Engineer: The target is bacterial ribosomal protein L36, and the binder is a nanobody. The site is mostly helical, with a strand and a loop alongside.

Target sequence: MDRLQRLIFSYYREEPALQQLLQPLHSCRMRRSWGSVRIECRDDGHLEDVSALLGYVREPLAALDLGRQIVLRGSGSRQRSYPMHVPFPSDQLA

Starting nanobody: QVQLVESGGGMVQPGGSLRLSCAASGFTFSTGLMHWVRRAPGKGPEWVSTIVLSTGNSYYADSVKGRFTISRDNAKNTLYLQMNSLKPEDTALYYCAKDDEYYATSIFGAAYWGQGTQVTVSS

Analyst: All structures and binding effects here are inferred by computation, not observed. Numbering runs sequentially along each chain, without an antibody scheme. Each variant carries mutations in the nanobody and is compared with the template, the best design so far.

Engineer: Briefly, what do tryptophan in place of Tyr59, tyrosine in place of Glu101 and glutamine in place of Tyr112 do to binding?

Analyst: Little, by prediction, so the template stays. In CDR2, Trp59 adds a hydrogen bond to the target's Leu21 backbone and reaches its Leu53. In CDR3, Tyr101 gains packing against target Ala52 and Leu54, while position 112 has no lasting contact either way. The extra contacts bring no clear net gain.

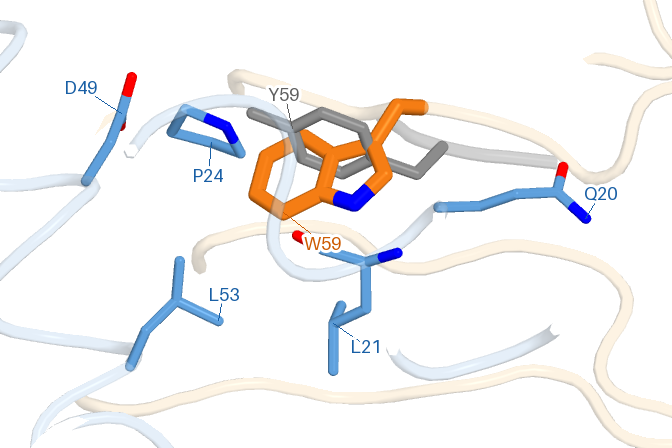
Tryptophan in place of Tyr59 near target Leu21, Pro24 and Leu53, with the old side chain gray, the new one orange and target residues blue. In every panel, a dashed line is a polar contact in that particular model; some don't hold up in repeat predictions, and the text doesn't count them.

Engineer: Which way does binding move with threonine in place of Leu33, phenylalanine in place of Tyr102 and serine in place of Ala104?

Analyst: Downward: predicted binding deteriorates. Position 33 in CDR1 loses target Leu21, position 102 loses target Leu54, and position 104 loses its backbone hydrogen bond with target Tyr56. Any of these could contribute.

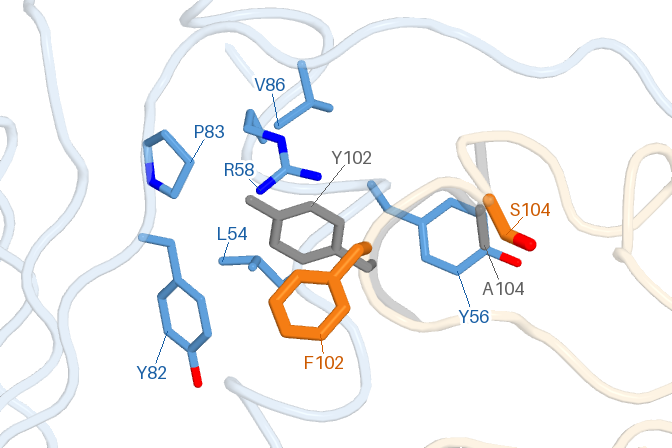
Phenylalanine in place of Tyr102 and serine in place of Ala104, with target Leu54, Tyr56, Arg58 and Tyr82.

Engineer: Is binding preserved, improved or reduced with threonine in place of Asn57?

Analyst: Improved in the model, and this becomes the template. Both CDR2 side chains touch and hydrogen-bond to target Asp49, while binder Val52 now meets target Ala52. Branched threonine may hold the same bond with less flexibility.

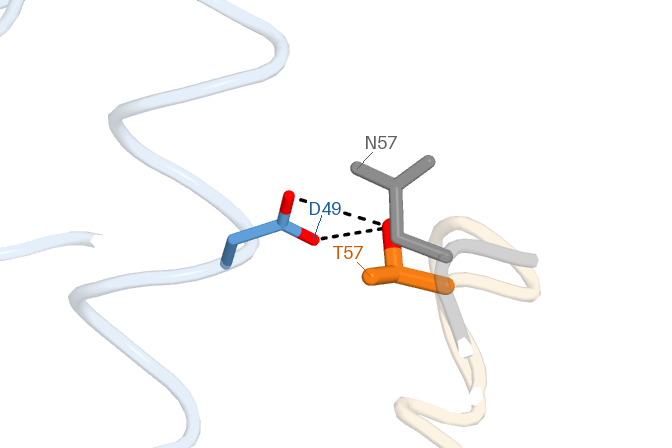
Threonine in place of Asn57, beside target Asp49.

Engineer: Would tyrosine in place of Ser106 help or hurt?

Analyst: It is predicted to hurt. This CDR3 serine only grazes target Tyr56, and tyrosine finds no stable partner. Binder Ala104 and Thr105 lose their packing against target Tyr56 and Glu59 respectively, suggesting that the bulky ring disturbs the loop.

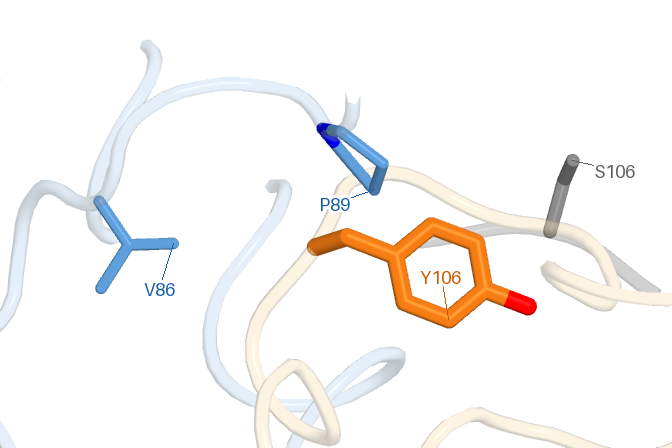
Tyrosine in place of Ser106, with target Val86 and Pro89 and the old binder overlaid on the new pose.

Engineer: In which direction does glutamine in place of Tyr102 shift affinity?

Analyst: Neither; computed affinity is about unchanged, so tyrosine stays. Glutamine keeps the backbone hydrogen bond to target Arg58 and trades packing against target Leu54 for a side-chain bond to that arginine. The polar gain may offset the nonpolar loss.

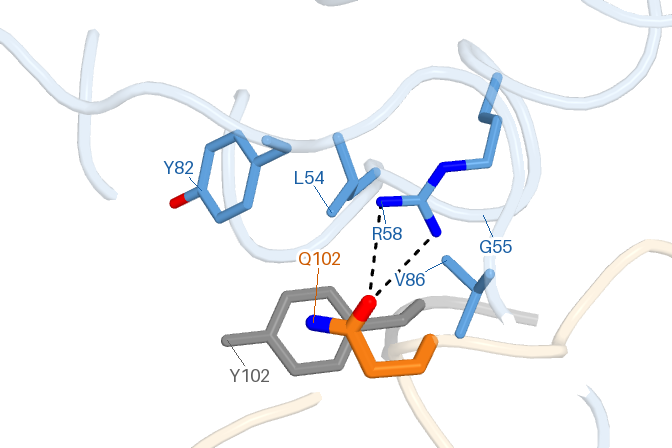
Glutamine in place of Tyr102, near target Leu54 and Arg58.

Engineer: Does phenylalanine in place of Thr105 make it bind better?

Analyst: No, predicted binding is worse. Both residues lie against target Glu59, so the contacts don't explain it. A large nonpolar ring may be a poorer neighbour for that carboxylate than a small polar group.

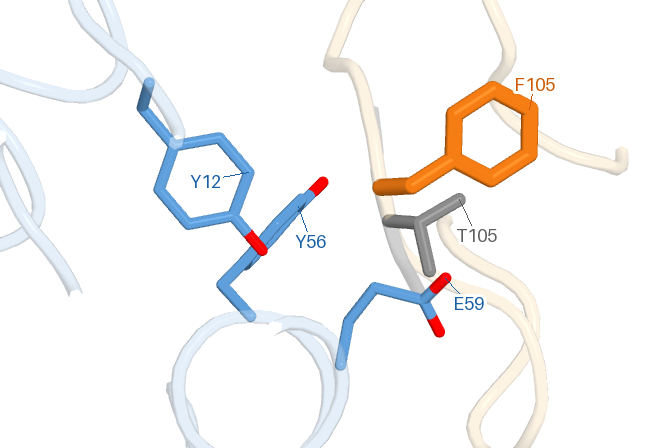
Phenylalanine in place of Thr105, with target Tyr12, Tyr56 and Glu59.

Engineer: Briefly, valine in place of Ile107?

Analyst: No real effect is predicted, and isoleucine stays. The shorter CDR3 side chain keeps target Ala17 but loses Leu18 and Leu21 on that helix. New contacts may compensate: binder Leu33 meets target Tyr56, and binder Tyr102 meets target Val86.

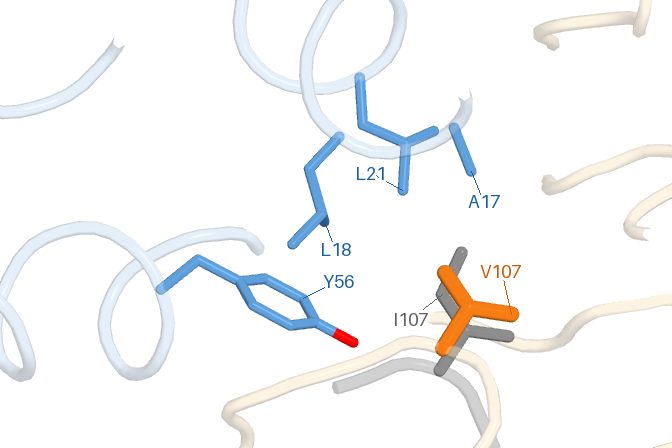
Valine in place of Ile107, with target Ala17, Leu18 and Leu21.

Engineer: For leucine in place of Tyr59, what is the direction of any change?

Analyst: Sharply downward in predicted binding. Leucine still touches target Leu21 and adds Pro24, so the contacts alone don't account for the drop. This helical surface may prefer a broad, flat ring to a branched chain.

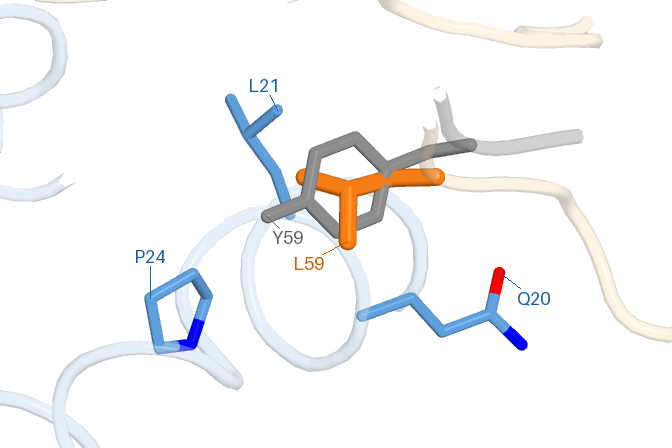
Leucine in place of Tyr59, with target Gln20, Leu21 and Pro24.

Engineer: Does tryptophan in place of Tyr103 preserve, improve or reduce binding?

Analyst: It preserves modelled binding, and the template stands. The larger ring extends from Val86 to Pro87 and Pro89 in the target's loop, without evident benefit.

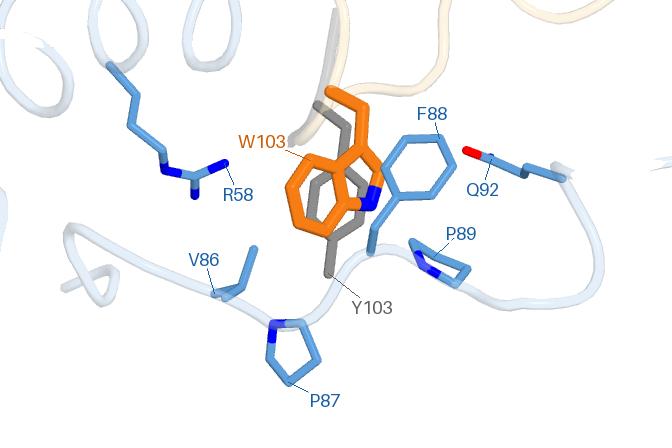
Tryptophan in place of Tyr103, beside target Val86, Pro87 and Pro89.

Engineer: Would tryptophan in place of Glu101 help or hurt?

Analyst: It helps, by prediction, and joins the template. Glutamate offers a backbone hydrogen bond with target Gly55. Tryptophan instead bonds to the target's Ser51 backbone and rests against its Ala52 and Tyr82. Neighbouring binder Tyr102 gains contacts with target Arg58 and Pro83, and framework Trp47 reaches target Leu21. Covering nonpolar surface between helix and strand plausibly drives the gain.

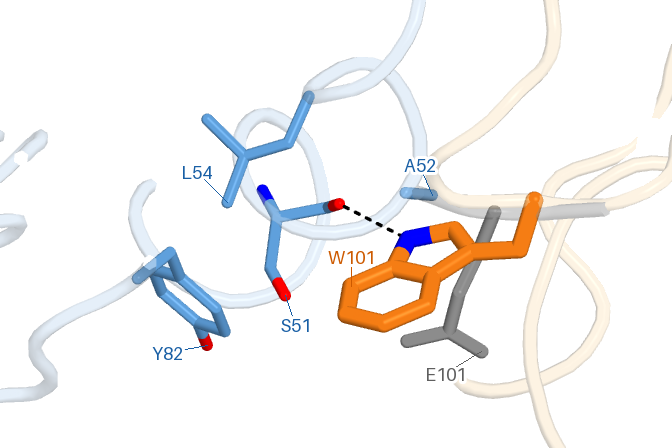
Tryptophan in place of Glu101, among target Ser51, Ala52, Leu54 and Tyr82.

Engineer: How does affinity shift with phenylalanine in place of Ser54 and serine in place of Ala104?

Analyst: Upward; affinity is expected to rise, and both mutations carry forward. Phe54 lies against target Glu48, which serine only brushes. Ser104 keeps the backbone bond with target Tyr56 and replaces packing with another hydrogen bond. Binder Trp101 trades its bond to target Ser51 for contacts with Leu54 and Gly55. Neither mutation earns sole credit, especially as Ser104 also appears in an earlier, poorer variant.

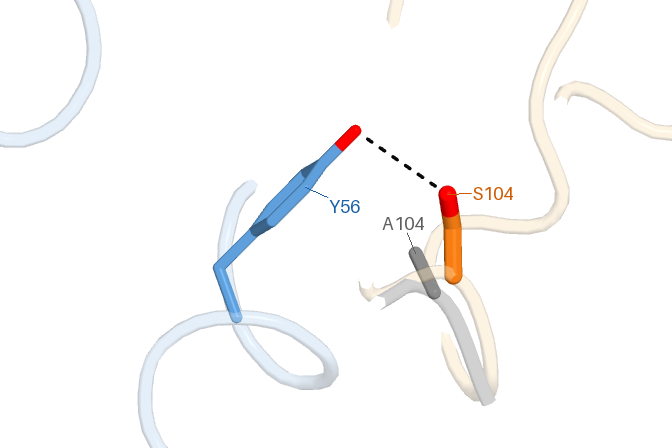
Serine in place of Ala104, beside target Tyr56.

Engineer: Is binding better with lysine in place of Asp99, glycine in place of Ser104 and aspartate in place of Gly109?

Analyst: No, it is computed to be worse. Positions 99 and 104 both lose their hydrogen bonds to target Tyr56, although lysine still touches it. Position 109 makes no lasting contact either way. Binder Trp101 and Tyr102 also shed packing, so CDR3 may be less well anchored.

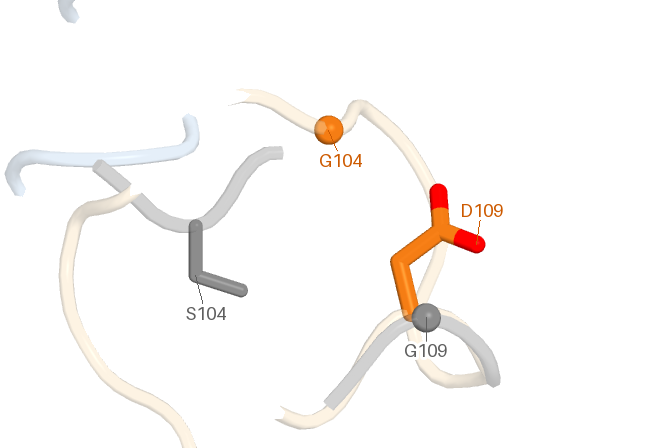
Glycine in place of Ser104 and aspartate in place of Gly109, with the old binder overlaid on the new pose and no target residue close enough to show.

Engineer: Briefly, serine in place of Phe54 with proline in place of Trp101?

Analyst: That impairs predicted binding. Serine only skims target Glu48. Proline keeps the target's Ala52 and Gly55 but loses its Leu54 and Tyr82, and binder Ser104 loses a bond to target Tyr56. Removing both rings probably leaves less surface buried.

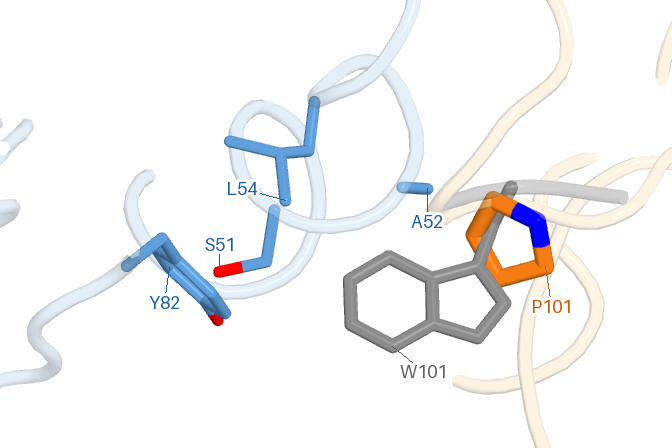
Proline in place of Trp101, with target Ala52, Leu54 and Tyr82.

Engineer: Which way does binding go with serine in place of Leu33, methionine in place of Tyr59 and glutamate in place of Asp99?

Analyst: Steeply downward in the model. Ser33 hardly reaches target Ala52, whereas Met59 retains target Leu21 and Pro24, and Glu99 still bonds to target Tyr56. Losing the ring at 59 echoes the leucine variant, but this combination cannot isolate a cause.

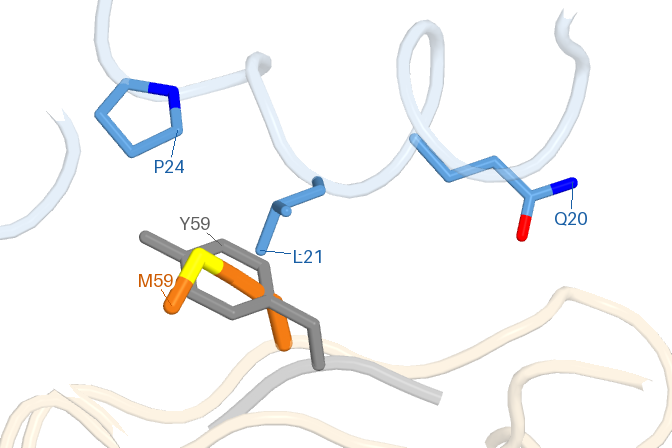
Methionine in place of Tyr59, with target Gln20, Leu21 and Pro24.

Engineer: Is binding preserved, improved or reduced with aspartate in place of Leu53, glycine in place of Thr105 and leucine in place of Ile107?

Analyst: Greatly reduced, by prediction. In the template, binder Leu53 has no stable contact, Thr105 meets target Glu59, and Ile107 covers target Ala17, Leu18 and Leu21. The variant cannot be placed reliably on the target, so its contacts offer no explanation.

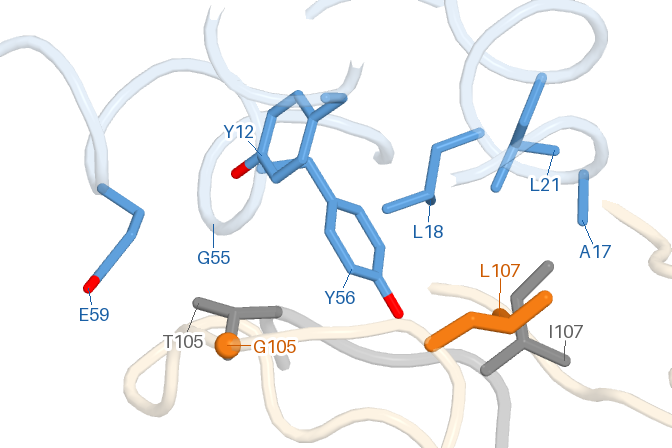
Leucine in place of Ile107 and glycine in place of Thr105, with target Ala17, Leu18, Leu21 and Glu59.

Engineer: Would isoleucine in place of each of Val52, Tyr102 and Ser104 help or hurt?

Analyst: It is expected to hurt badly. Ile52 adds contact with target Asp49, but Ile102 keeps only target Val86, losing the backbone bond to Arg58. Ile104 touches target Tyr56 without hydrogen bonding. These branched side chains may distort the fit of CDR3.

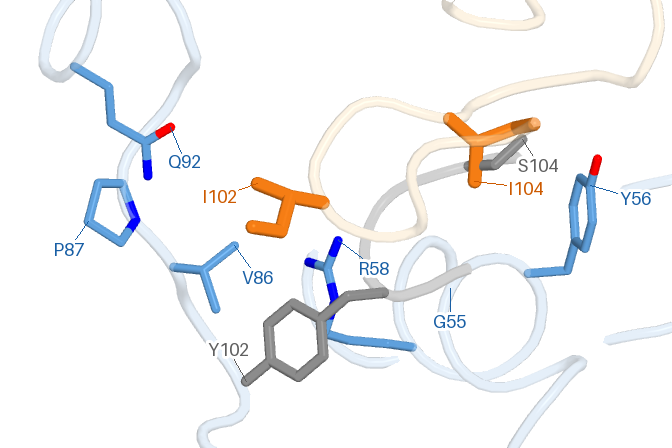
Isoleucine in place of Tyr102 and Ser104, with target Tyr56, Arg58 and Val86 and the old binder overlaid on the new pose.

Engineer: Where does affinity go with isoleucine in place of Val52 alone?

Analyst: Downward; computed affinity drops, though less severely. Isoleucine keeps target Ala52 and adds Asp49, but binder Leu33 loses its own contact with that alanine. The extra carbon may crowd this spot.

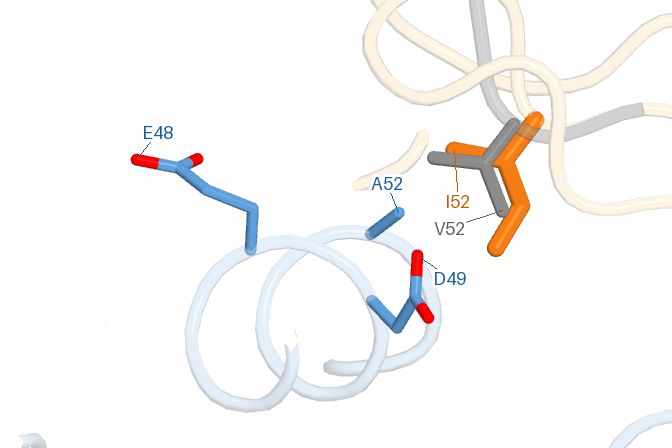
Isoleucine in place of Val52, near target Glu48, Asp49 and Ala52.

Engineer: Does it bind better with threonine in place of Phe54, tryptophan in place of Tyr59 and phenylalanine in place of Tyr103?

Analyst: Yes, predicted binding goes up, and this becomes the template. Trp59 keeps target Leu21 and Pro24 while adding packing and a hydrogen bond at target Gln20, through that residue's backbone. Gln20 also bonds to the binder's Tyr60 backbone instead of its Asp62. Thr54 only grazes target Glu48, and Phe103 keeps target Val86 while swapping Phe88 for Pro89. Trp59 is a plausible contributor, but it is not isolated, and its earlier combination is neutral.

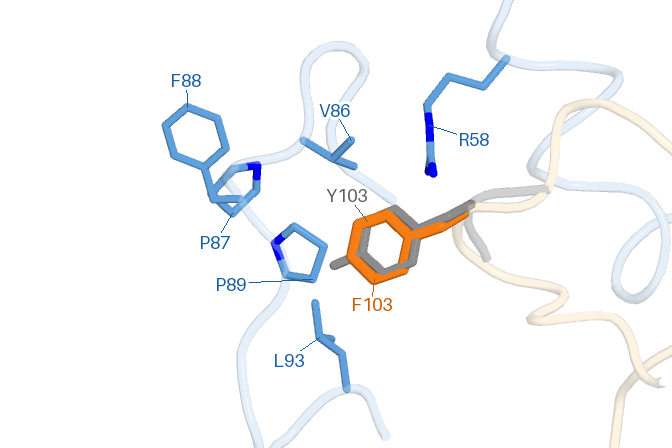
Phenylalanine in place of Tyr103, with target Val86, Phe88 and Pro89.

Engineer: Briefly, glutamate in place of Thr31?

Analyst: Essentially no predicted effect, so threonine stays. It only brushes target Glu48, Ser51 and Ala52, and glutamate holds no steady contact. This CDR1 position seems peripheral.

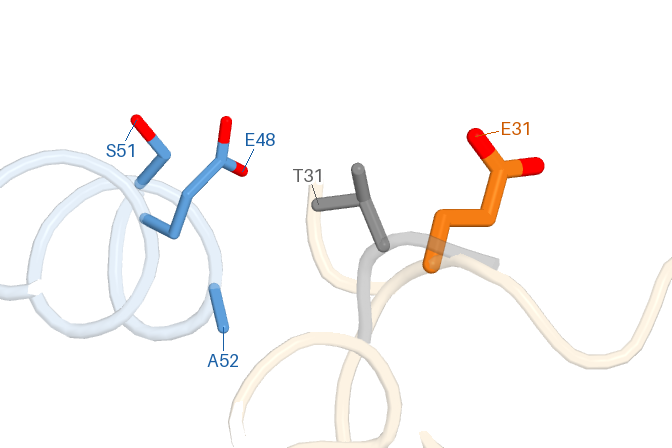
Glutamate in place of Thr31, with target Glu48, Ser51 and Ala52.

Engineer: Which design is best overall?

Analyst: The current template, carrying Thr54, Thr57, Trp59, Trp101, Phe103 and Ser104. It is predicted to bind far better than the starting nanobody, with a confidently modelled interface.

Final sequence: QVQLVESGGGMVQPGGSLRLSCAASGFTFSTGLMHWVRRAPGKGPEWVSTIVLTTGTSWYADSVKGRFTISRDNAKNTLYLQMNSLKPEDTALYYCAKDDWYFSTSIFGAAYWGQGTQVTVSS

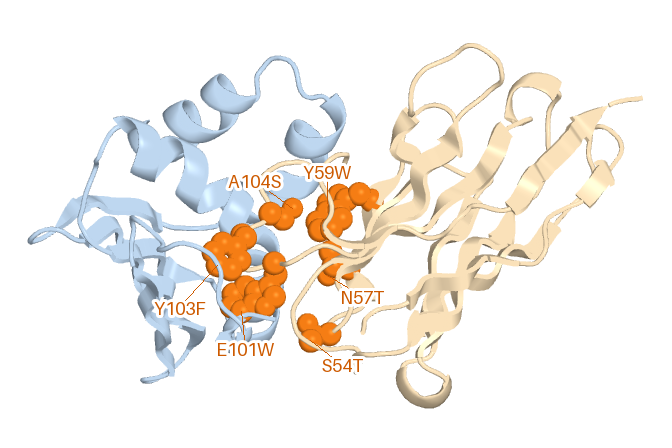
The whole final complex, with the target pale blue, the binder pale orange and side chains that differ from the start as orange spheres.

Engineer: What does this target want from a binder?

Analyst: The predictions favor an aromatic ring at binder position 59, over target Leu21 and Pro24, and tryptophan at 101, against target Ala52, Leu54 and Tyr82. They favor compact hydrogen-bonding residues alongside: Thr57 for target Asp49, and Asp99 and Ser104 for target Tyr56. The CDR3 backbone should stay within bonding reach of target Gly55, Tyr56 and Arg58.

There is some latitude, since glutamine at 102, tryptophan at 103 and valine at 107 are each tolerated. The predictions disfavor losing the ring at 59, adding bulk at 52, 105 or 106, and combinations that strip the hydrogen bonds to target Tyr56. Extra contacts alone do not reliably improve modelled binding, so each side chain should fit without displacing its neighbours.